The target is a bacterial steroid delta-isomerase.

Target sequence: MTFVGNKQTTSNPESIVNKQLLAYNNRDIDKFIETYSGQIKLYMFPNQLISKGHETMRKQYAPMFEKVSDLNAQIVNRMVLGNKVIDKEKVTYNGNTFYAIAIYEVKDGKISKVTFIQ

Starting nanobody, numbered sequentially along the chain: EVQLVESGGGLVQPGGSLRLSCAASGFTPFPFYESWVRQAPGKGLEWVATIDRFDGDTDYVDSVKGRFTISRDNAKKSLYLQMNSLRAEDTAVYYCAKVFTPYDTGSSRGQGTLVTVSS

Backbone model:
Amino acid sequence: MTFVGNKQTTSNPESIVNKQLLAYNNRDIDKFIETYSGQIKLYMFPNQLISKGHETMRKQYAPMFEKVSDLNAQIVNRMVLGNKVIDKEKVTYNGNTFYAIAIYEVKDGKISKVTFIQ
Amino acid sequence: EVQLVESGGGLVQPGGSLRLSCAASGFTPFPFYESWVRQAPGKGLEWVATIDRFDGDTDYVDSVKGRFTISRDNAKKSLYLQMNSLRAEDTAVYYCAKVFTPYDTGSSRGQGTLVTVSS
């Protein structure tokens, strides 16, 4: 799938991260989960494991996607180094705005690891 | 940042009731659960109850099932623990916590509120 938003079509690690952000912003749980490896691990910085695998992620994210109608993540700054994409995100949630950093690691065309900093 | 402030503790006789409140707010890019944990004198932290902020699913440690009710008021962004039929062994400092998995005692906790159940 080619993502056309603010990015050119590419075959680099940004492509899958952009697809994940589009699914997040559309609150589409199936497309969101599809962007992740089956062996995905999510961490809170520096190394607190907070999710592992598709089934756990779906249980954690699906209720938020259903209930938070203004959910939106906007990239403020992005850095790319090899297979890693680092985004500073501005996130809207129930009328509030927050900032966070997400560090994505991409392997075999899927997101295999994310570390969040807040 | 998330800041957590517990209130509603006090001295109550066995069989009595108390309602704890927690002013909890904040967001991360990742969903979290809200919980109550407690620490009895001289003991470690014990998970008490958890609620999913979005679908309202709850779970409780066996020793409080049927007596305690966790709930949330989304408009006030407040978490509650209704404690009925209190027993001496419920005496503890109670904390609200942000947790990423159910049953975790969390690392983001407020200052706590003391509940003493005594004649």

All structures and binding effects described here are computed rather than measured.

The first step makes the binder mutations Pro29→Ile, Pro31→Asp, Arg53→Ile and Phe100→Tyr. Neither proline has a steady contact, Arg53 hydrogen-bonds to target Tyr93, and Phe100 in CDR3 rests against target Met44, Gln48 and Ile50 while its backbone hydrogen-bonds to Gln60. Computationally, this variant binds far less favorably than the incumbent, the best design so far. It has no reliable pose, so blame is hard to assign.

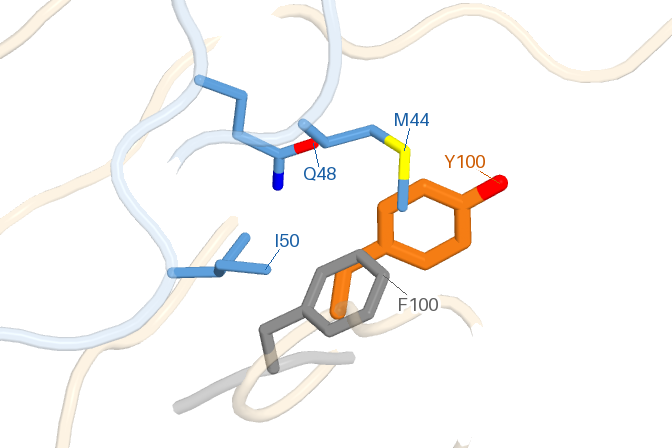
Phe100→Tyr near target Met44, Gln48 and Ile50, with the old side chain gray, the new one orange and target residues blue. In every panel, a dashed line is a polar contact in that particular model; the text counts only contacts that most of the models share.

Next come Pro31→Leu in CDR1 and Asp104→Asn in CDR3, where the aspartate only grazes target Gln48. Relative to the incumbent, predicted binding deteriorates, and the pose becomes uncertain. The contacts do not explain this, though either residue might support its loop's shape.

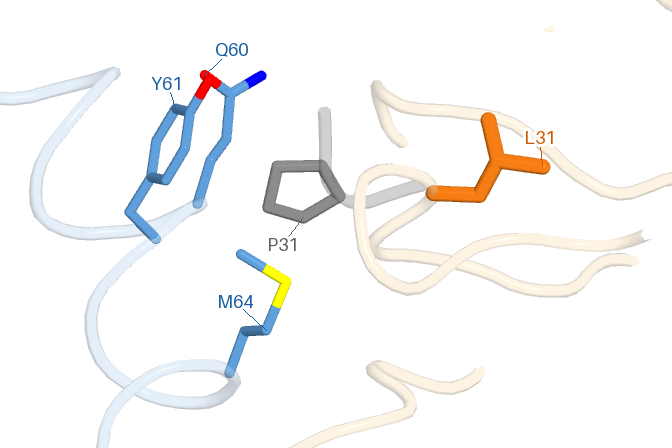
Pro31→Leu, overlaid on the earlier pose, near target Gln60, Tyr61 and Met64.

The third step combines Pro29→Phe, Phe30→Met, Pro31→Val and Phe54→Tyr. Phe30 in CDR1 lies against target Ile50 and Phe116, and Phe54 in CDR2 against target Pro63, Met64, Val68 and Tyr93. If we introduce these mutations, we see looser predicted binding. No clear pose emerges; a hydroxyl may suit the greasy patch around binder position 54 poorly.

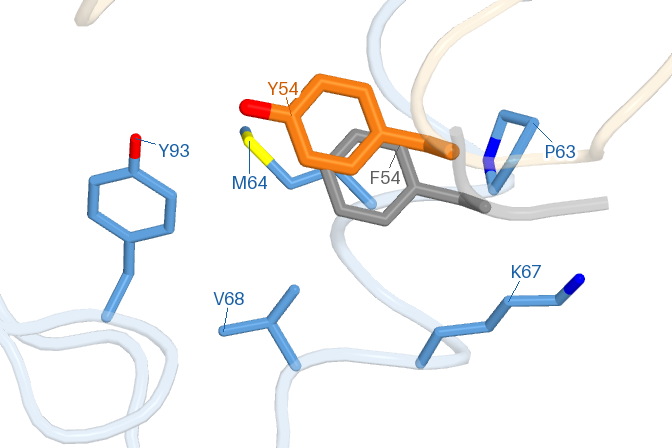
Phe54→Tyr beside target Pro63, Met64, Val68 and Tyr93.

Phe27→Pro and Phe100→Ala replace rings that touch target Tyr93 and Phe98, and the area around target Ile50, respectively. Put simply, the binder is predicted to stick far less tightly. It cannot be placed with confidence, plausibly because two hydrophobic contacts go at once.

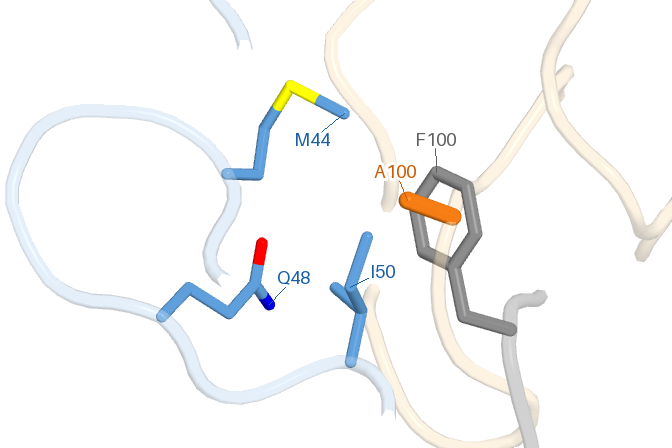
Phe100→Ala beside target Met44, Gln48 and Ile50.

Phe30→Ile changes the residue facing target Ile50 and Phe116, while Asp52→Ile changes one that brushes target Pro63. For this variant, we'd expect much weaker binding than the incumbent's. With no dependable pose, we can only suggest that branched isoleucine substitutes poorly for a flat ring or a small polar group.

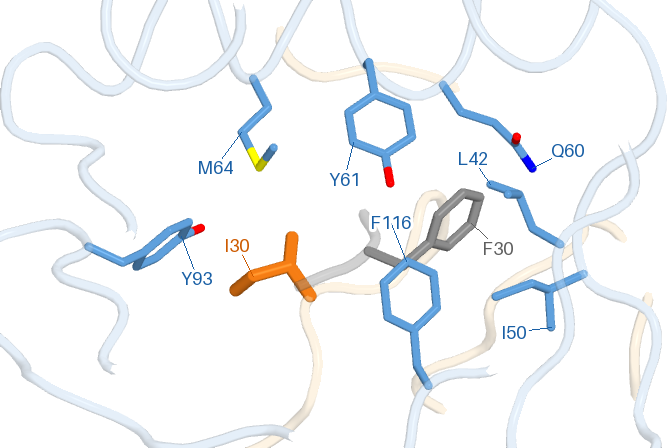
Phe30→Ile, overlaid on the earlier pose, near target Ile50, Tyr61 and Phe116.

Phe27→Tyr, Pro31→Gly, Asp55→Glu and Phe100→Arg revisit the rings facing target Tyr93 and Ile50 and lengthen an aspartate that leans on target Pro63. Once they are introduced, the modelled interaction weakens greatly. The pose is unresolved; possible causes include a floppier CDR1 and a charge beside hydrophobic target residues.

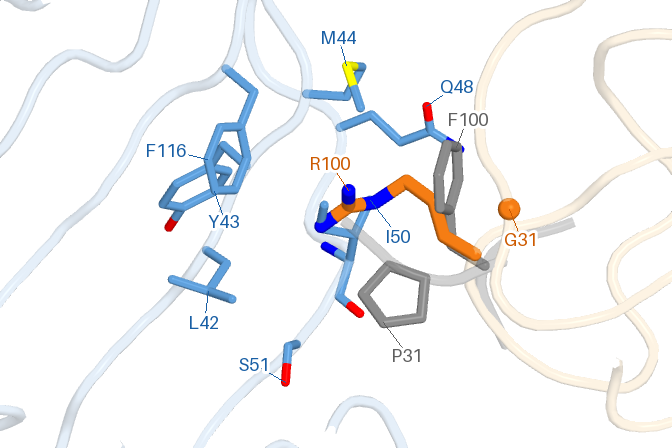
Phe100→Arg and Pro31→Gly, overlaid on the earlier pose, near target Met44, Gln48, Ile50 and Phe116.

Phe54→Ile and Asp55→Gln alter CDR2 neighbors that both contact target Pro63. Computationally, this binder compares very unfavorably with the incumbent. It has no convincing pose, perhaps because isoleucine cannot span the patch that phenylalanine covers.

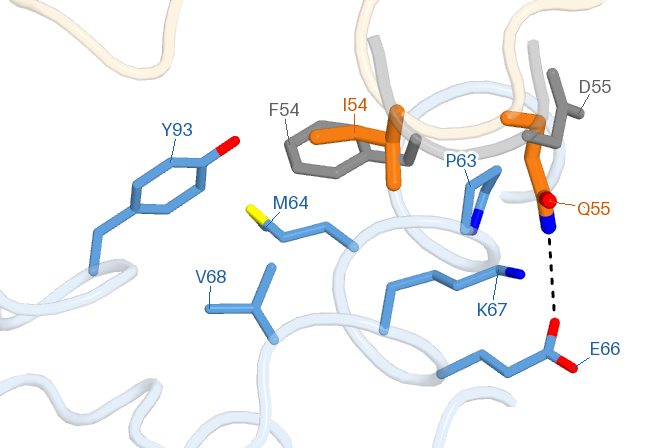
Phe54→Ile and Asp55→Gln near target Pro63, Met64, Lys67, Val68 and Tyr93.

Phe54→Ile now joins Thr28→His, Pro29→Met and Phe100→Asp. Thr28 skims target Gln118, while the two rings cover the patches around target Met64 and Ile50. Predicted binding deteriorates sharply, leaving no trustworthy pose. Removing both rings is a likely contributor.

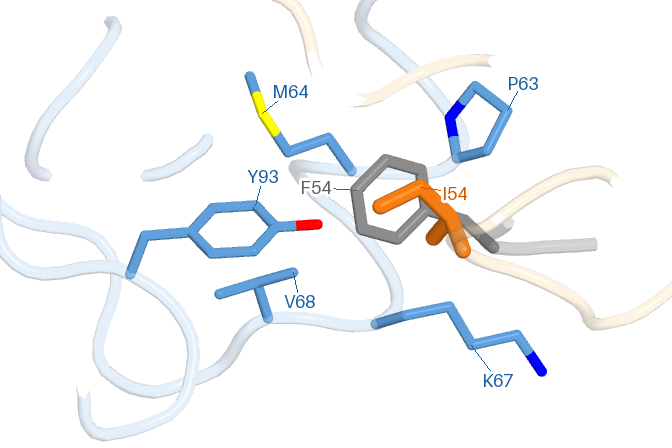
Phe54→Ile beside target Pro63, Met64, Val68 and Tyr93.

Thr28→Asp adds a charge near target Gln118, and Asp55→Phe removes one at target Pro63. If we introduce the pair, we see much looser predicted binding. The pose is uncertain, and the modest original contacts offer little explanation.

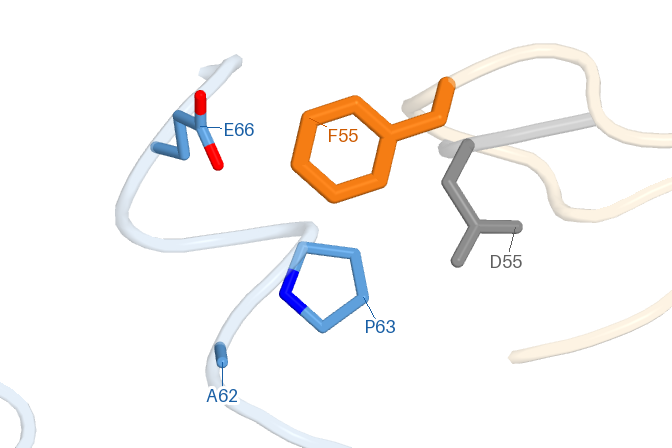
Asp55→Phe near target Ala62, Pro63 and Glu66.

Thr28→Glu and Thr101→Phe replace threonines that only just reach target Gln118 and Ile50, respectively. Put simply, they make the binder stick more tightly in the prediction, and both are carried forward in the new incumbent. Phe101 in CDR3 spreads over target Leu49, Ile50, Ser51 and Thr56, whereas Glu28 merely grazes target Met44 and Gln118. Elsewhere, binder Ser107 gains a hydrogen bond to target Gln48, and binder Phe100 loses target Met44. The ring probably helps by burying surface that threonine cannot reach, although neither mutation is tested alone.

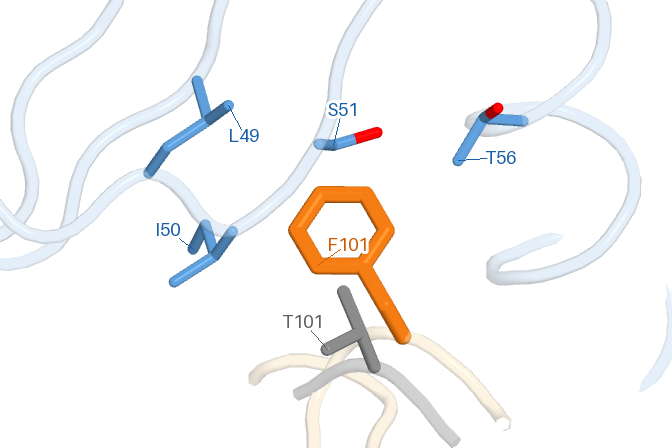
Thr101→Phe beside target Leu49, Ile50, Ser51 and Thr56.

Glu28→Val and Phe100→His then replace that lightly engaged glutamate and the ring lying on target Gln48 and Ile50. We'd expect weaker binding than the incumbent's. Val28 meets target Phe98, while His100 keeps target Ile50 and the backbone bond to Gln60 but loses Gln48. The smaller, more polar ring may give up more than valine adds.

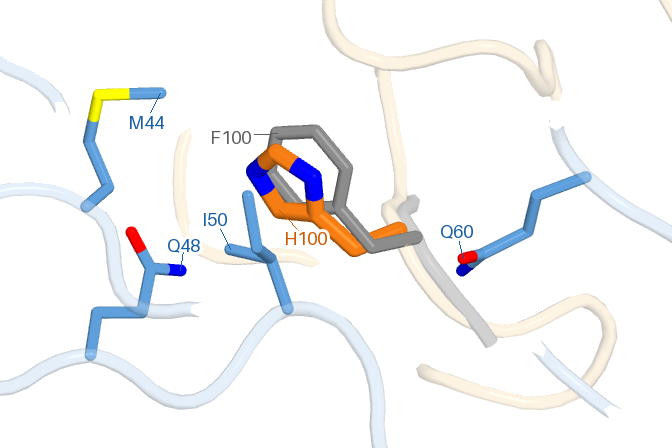
Phe100→His near target Met44, Gln48, Ile50 and Gln60.

The next step makes Phe27→Ser, Tyr33→Asp, Phe100→Ser and Phe101→Tyr. In the incumbent, Phe27's backbone hydrogen-bonds to target Gln118, Tyr33 brushes target Lys59 and Gln60, and both CDR3 phenylalanines touch target Ile50. Once these mutations are introduced, the computed interaction weakens severely. No reliable pose remains, as might follow from trading three aromatic side chains for small polar ones.

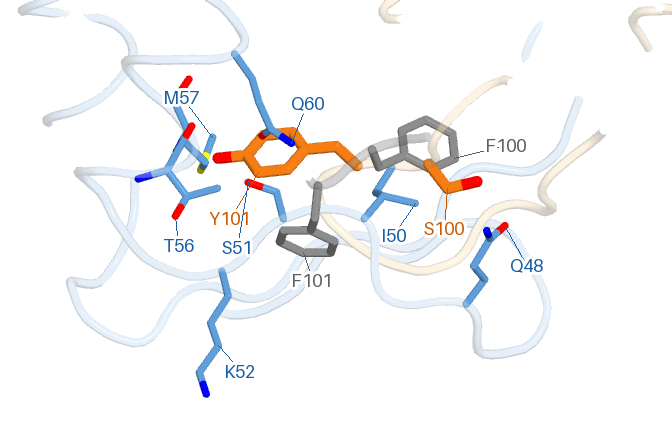
Phe101→Tyr and Phe100→Ser, overlaid on the earlier pose, near target Gln48, Ile50, Thr56 and Gln60.

Glu28→Met, Arg53→Trp, Asp55→Met and Phe101→Tyr change residues facing target Gln118, Tyr93, Pro63 and the Ile50 strand, respectively. Computationally, the variant binds less favorably than the incumbent. In a shifted pose, Met28 contacts target Met44, Phe116 and Gln118, Trp53 hydrogen-bonds to target Tyr93 and lies against it and Phe98, and Met55 reaches target Pro63 and Lys67. However, Tyr101 only skims the target, binder Asp52 and Phe54 lose target Pro63, and binder Phe100 loses target Gln48. The new contacts apparently fail to repay the disturbed ones.

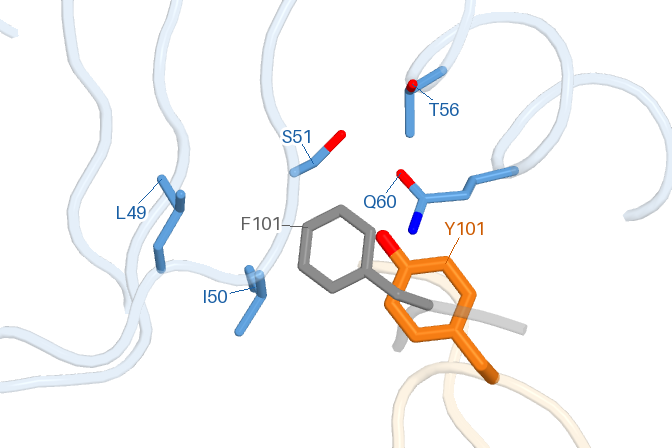
Phe101→Tyr near target Leu49, Ile50, Ser51, Thr56 and Gln60.

Glu28→Val and Phe100→His return, together with Pro29→Phe and Pro102→Glu. In the incumbent, Pro29 rests on target Phe98 and Gln118, while Pro102 has no steady partner. Predicted binding improves, and all four mutations pass into the new incumbent. Phe29 nestles against target Met64, Tyr93 and Phe98, with a backbone hydrogen bond to Gln118, and Glu102 forms a salt bridge with target Lys59. Val28 contacts target Gln118, and His100 retains target Ile50 and Gln60. Binder Asp55 gains target Lys67, while binder Ser107 loses its bond to target Gln48.

Because Val28 and His100 fare worse as a pair on their own, the gain probably comes from the added ring, the charge pair or both. Phe29 also appears in the third step, so any benefit seems to depend on the accompanying residues.

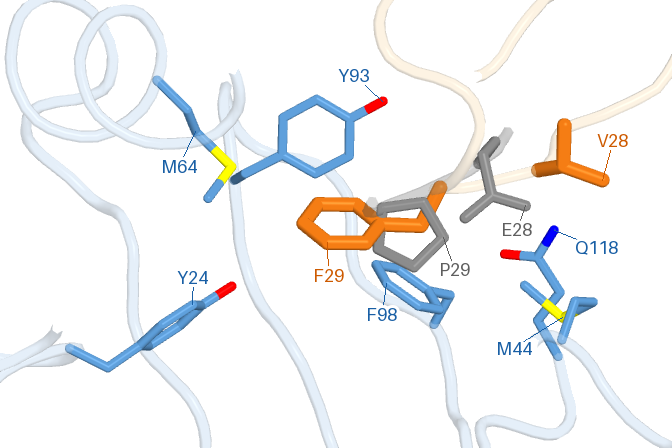
Pro29→Phe and Glu28→Val near target Met64, Tyr93, Phe98 and Gln118.

Val28→Ile, Phe30→Gly, His100→Tyr and Phe101→Asn follow. Val28 touches target Gln118, and the other three share target Ile50, with Phe30 also covering target Met44, Tyr61 and Phe116. If we introduce this set, we see far looser predicted binding. The pose is unresolved, plausibly because glycine and asparagine cannot replace two broad hydrophobic faces.

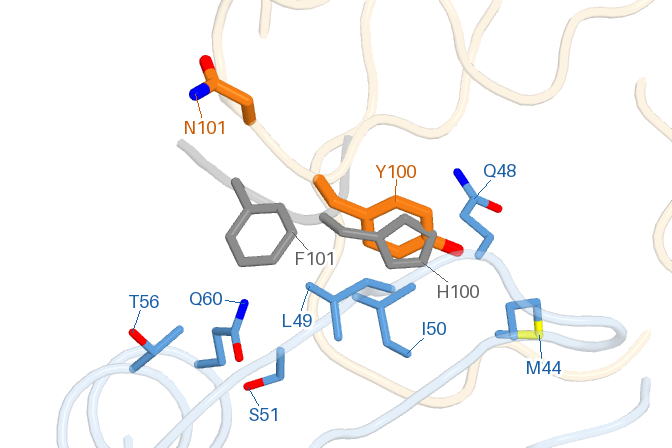
His100→Tyr and Phe101→Asn near target Leu49, Ile50, Thr56 and Gln60.

Phe27→Ala and Phe30→His change the CDR1 rings that sit on target Tyr93 and Phe98, and around target Tyr61 and Phe116. We'd expect much weaker binding than the incumbent's. No dependable pose emerges, consistent with these aromatic target patches preferring large nonpolar partners.

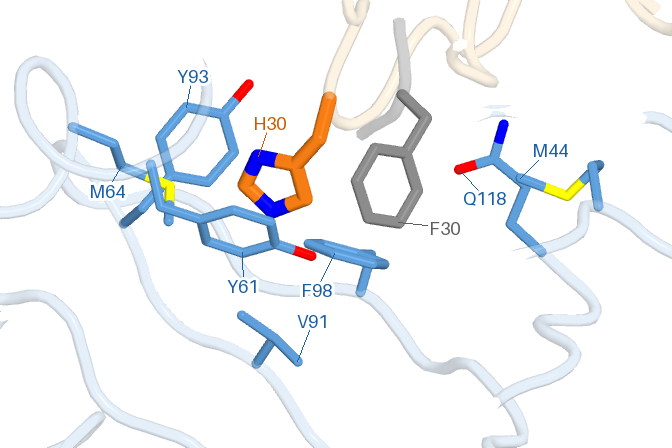
Phe30→His, overlaid on the earlier pose, near target Met44, Tyr61, Met64 and Gln118.

The best design overall carries Thr28→Val, Pro29→Phe, Phe100→His, Thr101→Phe and Pro102→Glu. It is predicted to bind far better than the start, with moderate confidence in its interface.

Final sequence: EVQLVESGGGLVQPGGSLRLSCAASGFVFFPFYESWVRQAPGKGLEWVATIDRFDGDTDYVDSVKGRFTISRDNAKKSLYLQMNSLRAEDTAVYYCAKVHFEYDTGSSRGQGTLVTVSS

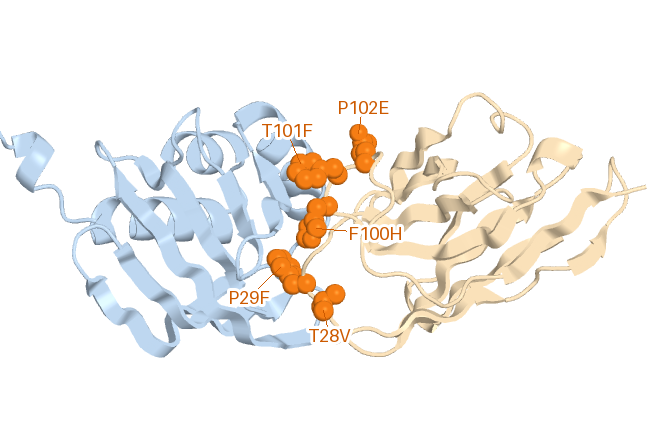
The final complex, with the target pale blue, the binder pale orange and side chains that differ from the start as orange spheres.

Against this target, the predictions favor phenylalanines spread across all three binder loops. Phe27 and Phe29 cover target Tyr93 and Phe98; Phe30 covers target Met44, Ile50, Tyr61 and Phe116; Phe54 covers target Pro63, Met64, Val68 and Tyr93; and Phe101 covers the target's Ile50 strand and Thr56. Polar support comes from an acidic residue at binder position 102 facing target Lys59, and from backbone hydrogen bonds to target Gln118 and Gln60. Of the residues tried at binder position 100, only phenylalanine and histidine appear in reliably posed designs.

The predictions disfavor variants that shrink the five rings or make them more polar, even with tyrosine, and those that replace binder Pro31, Arg53 or Asp55. Since the mutations always come in groups, each of these preferences remains an inference.